Substitutions in a minibinder against L-2-amino-thiazoline-4-carboxylic acid hydrolase

The surface this binder covers on L-2-amino-thiazoline-4-carboxylic acid hydrolase, from Bacillota, is made largely of loops and short stretches of helix. Leucines and prolines form a nonpolar patch, accompanied by accessible backbone groups, a lysine and an arginine. The binder, an 81-residue minibinder, meets it mainly with its second and fourth helices. All structures and binding outcomes here are computed predictions, and none comes from an experiment.

Target sequence: MNRDEFIPKSEAKEQVRKMASMMASLYYHFCCSIIDTLGKEKGEELIKKAIDAYGCEKGTKHRLFFEANGLPISPVTYTLQSDLPQLGWDVMIPEERINPTHIIIKNCPLAEYWKEKNFTEVGQLYCRVDQAKYKAFHPDSNFKHLKNTLNNEPYCEMVCLDEK

Starting binder sequence: GESIEEILDEVEEELLKISPDDENGIKVLGFKKVQQLAKEHGLSLEEASDKVLEVFSEVLPEKKELFDEVKEIVSEVAKQN

Predicted starting complex, target first:
Amino acid sequence: MNRDEFIPKSEAKEQVRKMASMMASLYYHFCCSIIDTLGKEKGEELIKKAIDAYGCEKGTKHRLFFEANGLPISPVTYTLQSDLPQLGWDVMIPEERINPTHIIIKNCPLAEYWKEKNFTEVGQLYCRVDQAKYKAFHPDSNFKHLKNTLNNEPYCEMVCLDEK
Amino acid sequence: GESIEEILDEVEEELLKISPDDENGIKVLGFKKVQQLAKEHGLSLEEASDKVLEVFSEVLPEKKELFDEVKEIVSEVAKQN
């Protein structure tokens, strides 16, 4: 008999989304405290700095993993390995795909939490993580949010372009 | 060194050990074997990908979209050469 414990995929998905919501809640309360203390302008600058550093760390680790495994590093190869938990974000492929990084996400659990809190403007600053991580992965990366559900759009759509 | 057939047998063996839901692991395995075939046997990246993805399609036919993604990445890498 199988000695490993298994759980239903739907249950695993719920656990991943719960963790994402907890992360979104922590971000929300840090941001509120920062803005309450420093004001909107200075508070948002500190938040951006923190998110950019977080993204840089993620992208650097991703690049080092690719280097260690002999995987190709370019603006369009980041998604050869996804850095999102696979069960928490439903990644969709757009009808007219520009390159392998071009995706749609309709059910981002972070965005769901921030929409519930009416916290979409400052919540959107978190999305800077994508620009930072792609740039740290490859310097010619030009990551774009073509649509962002936190900006009153029906879903998130994103792509990394090669500036060169 | 390994023959093309031996490498493709390894693709099947390794793919059978990976959970079908481990899409990152499947994509990385595919690309590493494509690179190995291209390097060791002088195949173009596209020729190597066709061989690897044939094995993938036989083992996990329900994951066609994932295999199409590997092929797209191979095509983008090949443009740089």

Each mutant is made from, and compared with, the working design, meaning the best one so far.

Q35Y is evaluated for its effect on binding, and the prediction is unfavorable. The binder's Q35, in helix 2, hydrogen bonds to the backbone of target G70. With tyrosine there, the binder cannot be placed reliably, perhaps because a bulky, rigid ring cannot stand in for the flexible amide.

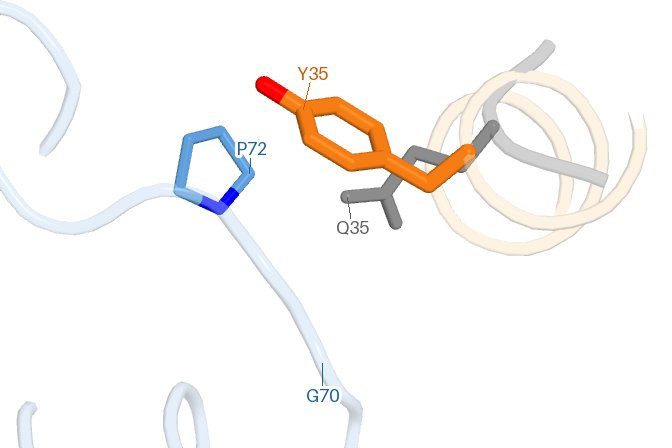
Q35Y beside target G70 and P72, with the old side chain in gray, the new one in orange and target residues in blue. Dashes in these pictures mark polar contacts in a single prediction; a bond that most other predictions lack is treated as absent in the text.

In the Q80N mutant, the predicted interaction with the target is preserved. The binder's Q80, in helix 4, only grazes target S74, and the shorter asparagine makes no lasting contact. There seems to be little to lose, and the glutamine stays.

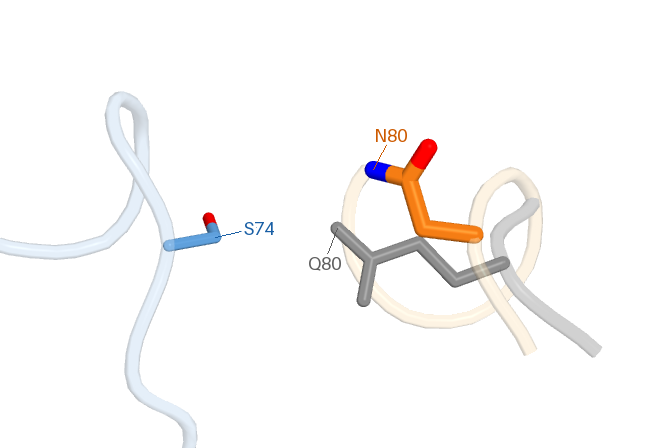
Q80N with target S74.

The predicted outcome of K27L+F31M is a large loss of binding. In the binder's helix 2, K27 hydrogen bonds to the backbone of target T79 and rests against target L80, while F31 lies on target P72 and L80. The mutant has no dependable bound structure, and this pair alone cannot tell us which substitution is responsible.

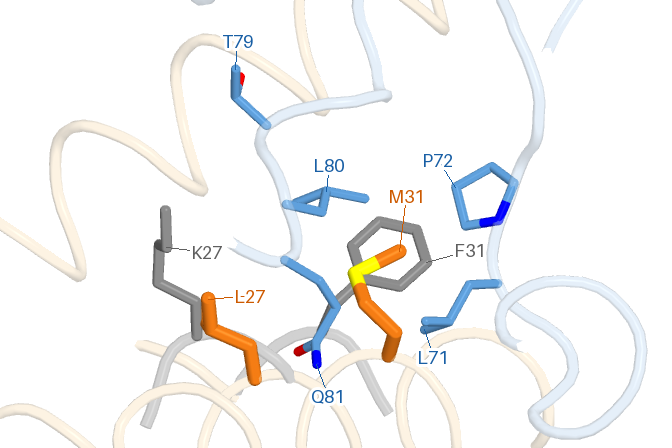
K27L+F31M among target L71, P72, T79, L80 and Q81.

Per the model, E23D probably enhances recognition of the target. The glutamate, in the binder's helix 2, hardly meets target Q86. Aspartate settles against that residue and hydrogen bonds to it, partly through backbone. The charge is unchanged, so the shorter side chain presumably fits this target loop better. E23D is carried forward.

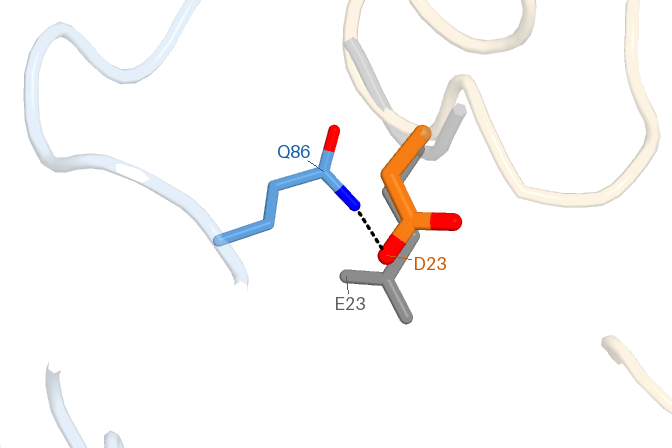
E23D with target Q86.

Consider D21S+K27L, which is predicted to worsen binding. In the working design, the binder's loop residue D21 forms a salt bridge with target K9 and a backbone hydrogen bond with target Q86, and serine keeps neither. Leucine at binder position 27 still contacts target L80 but has no amino group to offer the backbone of target T79. The interface also shifts: among other changes, binder N24 loses its bond to target S82, and binder V28 moves from target L71 to N69. Either substitution could contribute, and neither is kept.

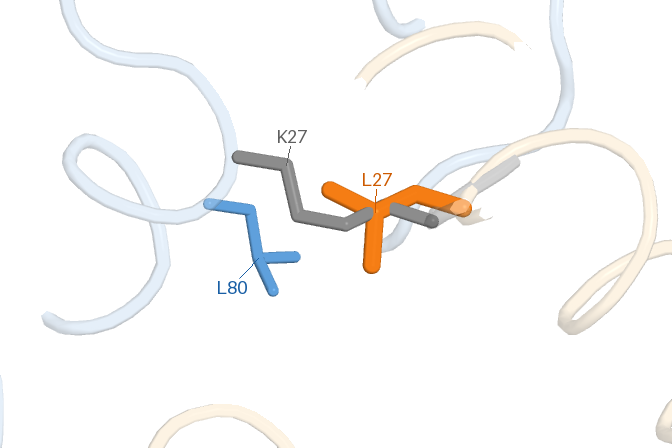
K27L near target L80, with the old binder laid onto the new pose.

For Q80L, the computed call on binding is neutral. In the current working design, the binder's Q80 hydrogen bonds to target S74, which leucine merely brushes, while binder K32 gains contact with target N69. The hydrogen bond appears dispensable, but leucine brings no advantage and is not adopted.

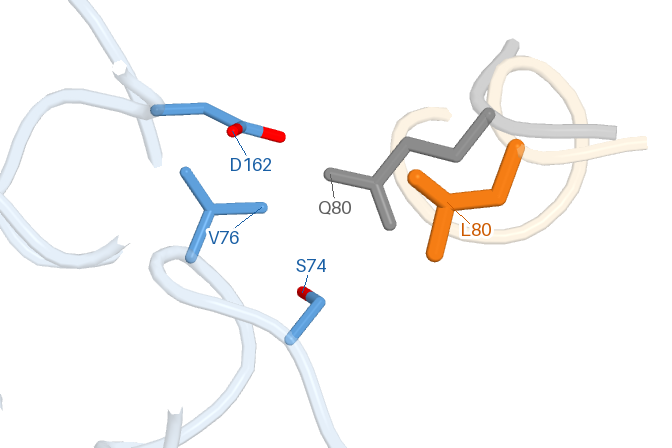
Q80L with target S74, V76 and D162.

In the D21S+N24E mutant, the modelled interaction is greatly weakened. Serine again removes the charge that pairs with target K9. The binder's N24, in helix 2, normally nestles against target Q81 and S82 and hydrogen bonds to the latter's backbone. Glutamate is longer, charged and unable to donate a hydrogen bond, so it may suit that spot poorly, but there is no trustworthy pose to inspect and its effect is not isolated.

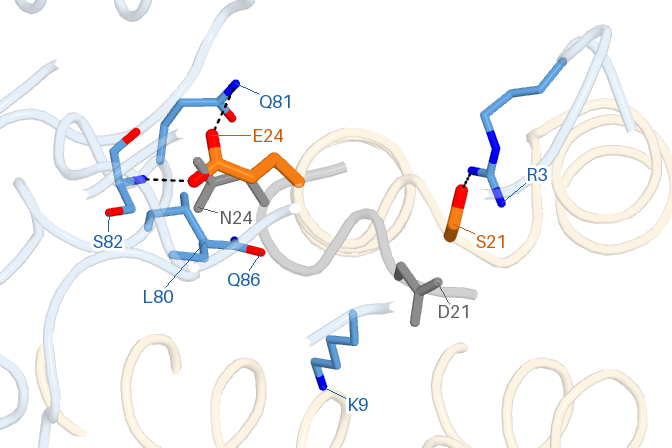
D21S+N24E with target residues including K9, Q81, S82 and Q86.

The expected outcome of E76K is a large loss of binding. The binder's E76, in helix 4, lies against target V76 and P100, and the lysine mutant finds no convincing placement. Charge reversal may matter, but the glutamate has no salt bridge to the target, so the contacts do not explain the size of the loss.

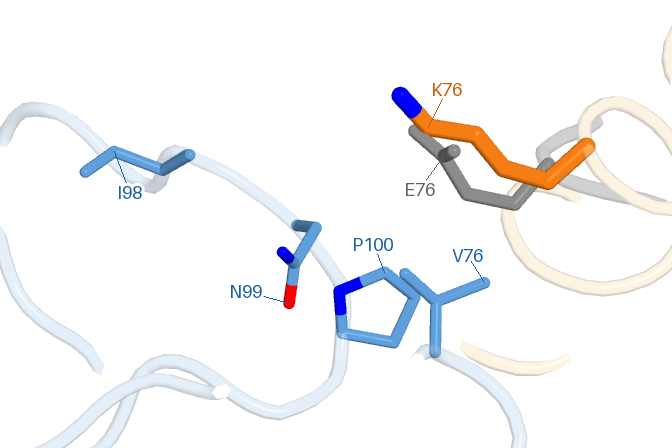
E76K near target V76, I98, N99 and P100.

Per the model, Q80E probably leaves recognition intact. The binder gives up its hydrogen bond to target S74 and puts a negative charge near target D162, while binder K32 again picks up contact with target N69. Even this potential repulsion is tolerated, suggesting a permissive position. The working design is unchanged.

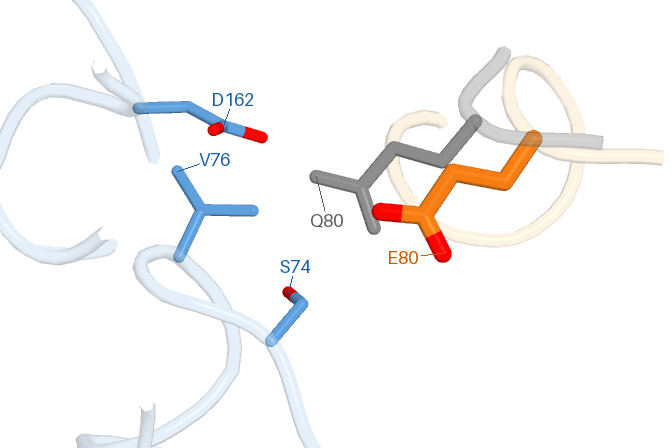
Q80E with target S74, V76 and D162.

Consider I73N, which is predicted to worsen binding sharply. The binder's I73 reaches from helix 4 to target L80 and P100, both nonpolar. With asparagine, no reliable complex emerges. The likely trouble is that a polar amide pays to shed its water and gets little back from these hydrocarbon neighbors.

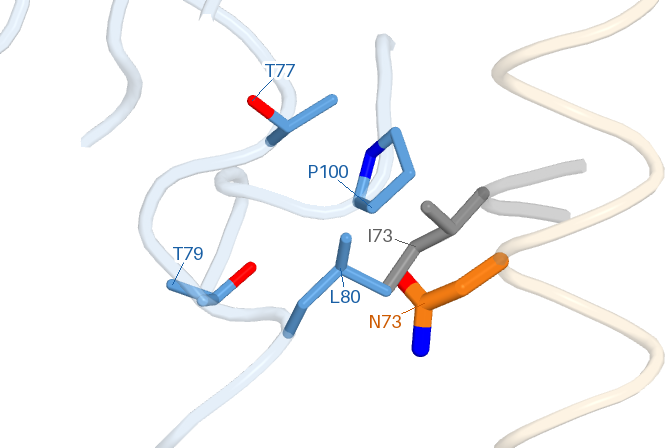
I73N among target T77, T79, L80 and P100.

F31M is evaluated on its own, and the prediction is strongly favorable. The binder's phenylalanine contacts target P72 and L80; methionine keeps both and adds target L71. A flexible hydrophobic chain can plausibly follow this uneven patch more closely than a flat ring. Binder K32 also gains contact with target N69, although neutral mutants do that too. F31M joins the working design, and suspicion for the earlier K27L+F31M loss turns toward K27L.

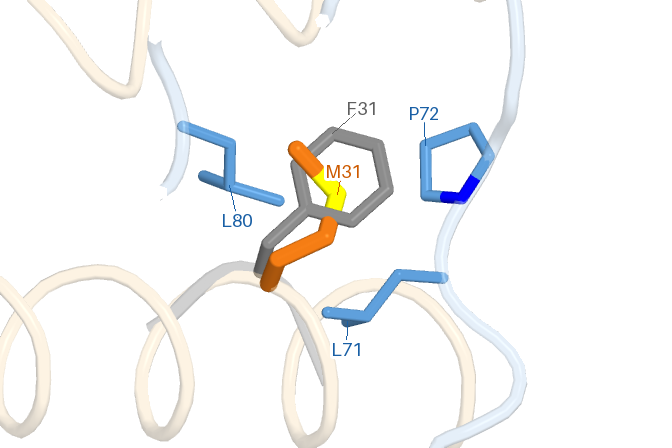
F31M with target L71, P72 and L80.

In the D23K+E76D mutant, the predicted interaction is much weaker. Lysine at binder position 23 retains the backbone hydrogen bond to target Q86 but no longer lies snugly against it. Aspartate at binder position 76 touches target V76 but loses target P100, presumably for lack of reach. The bonds from binder D21 to target Q86 and from binder Q80 to target S74 also disappear. Both helices lose contacts, so the cost cannot be assigned to either substitution.

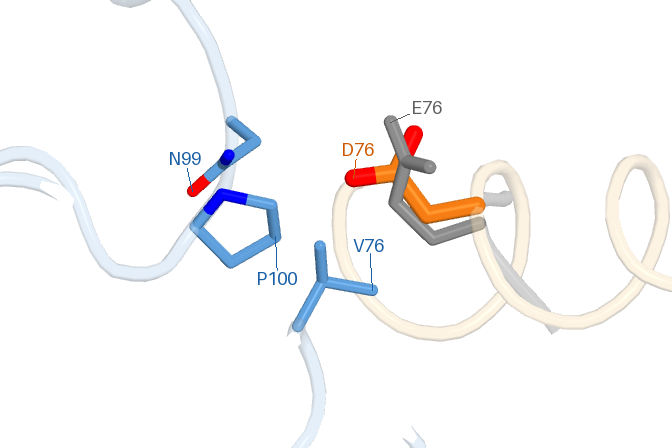
E76D near target V76, N99 and P100.

The computed outcome of K27L alone is a large loss of binding. The binder's lysine does two jobs, hydrogen bonding to the backbone of target T79 and leaning on target L80. Leucine could do only the second, and here the binder has no well-defined pose. Every mutant containing K27L fares worse, which suggests that nonpolar contact is not enough at this position.

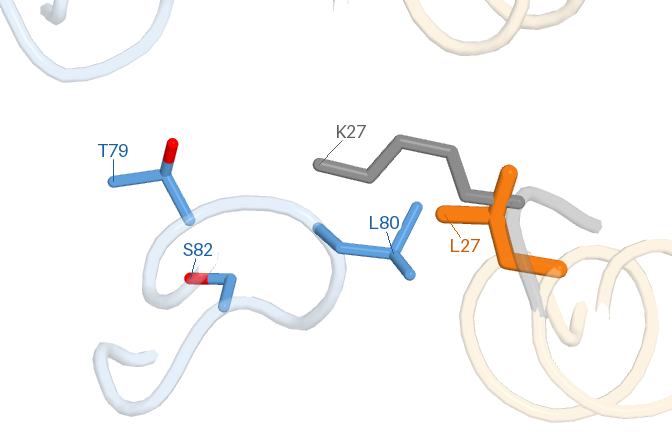
K27L with target T79, L80 and S82.

Per the model, S49A+E72A probably improves recognition of the target. Binder position 49, in helix 3, has no persistent target contact as either serine or alanine. In helix 4, E72A trades a salt bridge with target R97 for a glancing touch on target P100, and the neighboring binder I73 gains contact with target T77. Alanine may stabilize the helices or let helix 4 sit closer, while binder E69 still pairs with the arginine. Neither substitution can be credited separately, and both are carried forward.

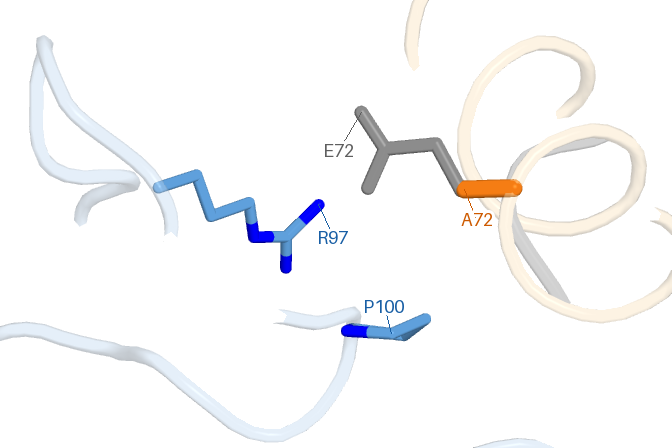
E72A with target R97 and P100.

Consider the reversion M31F, which is expected to worsen binding. The ring keeps target P72 and L80 but loses target L71, and binder I73 comes away from target T77. This supports the idea that methionine's value lies in covering more of the patch, and methionine stays.

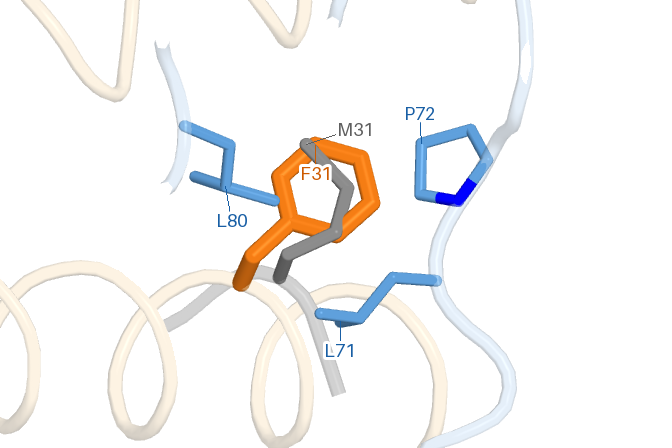
M31F with target L71, P72 and L80.

For E69D, the predicted effect on binding is neutral. From the binder's helix 4, aspartate forms a salt bridge with target R97 just as glutamate does, and binder E65 gains contact with target I93. The long, flexible arginine can probably accommodate either acid. The working design keeps its glutamate.

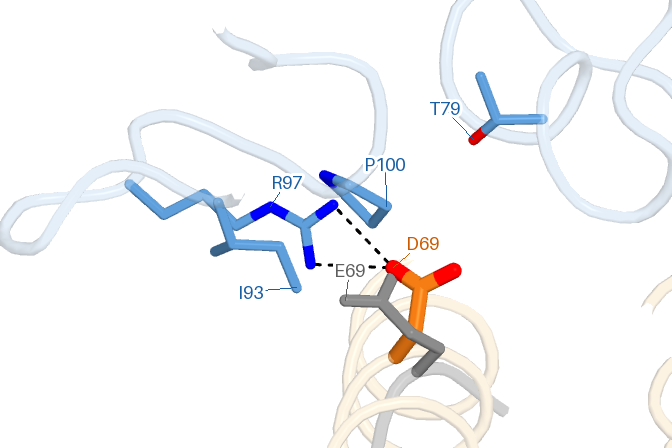
E69D near target T79, I93, R97 and P100.

The best design overall is E23D+F31M+S49A+E72A, which is predicted to bind far better than the start and has a confidently modelled interface.

Final binder sequence: GESIEEILDEVEEELLKISPDDDNGIKVLGMKKVQQLAKEHGLSLEEAADKVLEVFSEVLPEKKELFDEVKAIVSEVAKQN

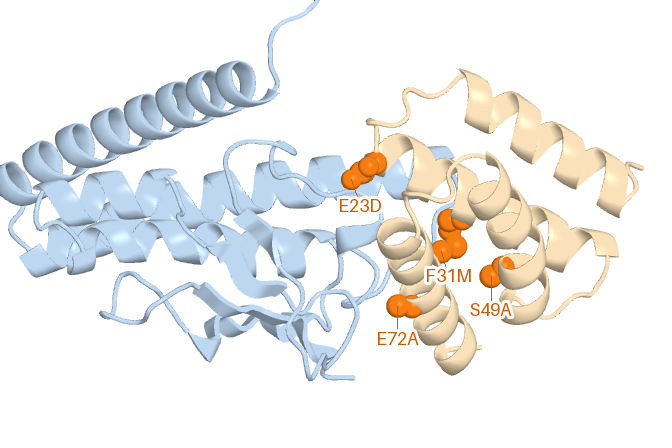
The whole final complex, with the target in pale blue, the binder in pale orange and side chains that differ from the start as orange spheres.

The predictions favor a binder that covers the target's L71, P72, L80 and P100 with well-fitted nonpolar side chains. On the binder, that means methionine in preference to phenylalanine at 31, and isoleucine in preference to a polar amide at 73. Binder V28 and V77 add to this cover, though neither is varied.

Around that patch, the predictions favor side chains that hydrogen bond to the target's backbone, notably binder K27 to target T79 and binder Q35 to target G70, along with a short acid at binder 23 beside target Q86. Binder D21 and N24 look worth keeping, although the evidence comes only from paired substitutions. Glutamate is the best residue tried at binder 76. Target R97 seems adequately served by either acid at binder 69, allowing alanine at 72, at least alongside S49A, and binder position 80 tolerates every replacement tried.

The changes to avoid, on these predictions, are replacing the binder's backbone-binding side chains with leucine or an aromatic ring, making position 73 polar, and putting lysine at position 76.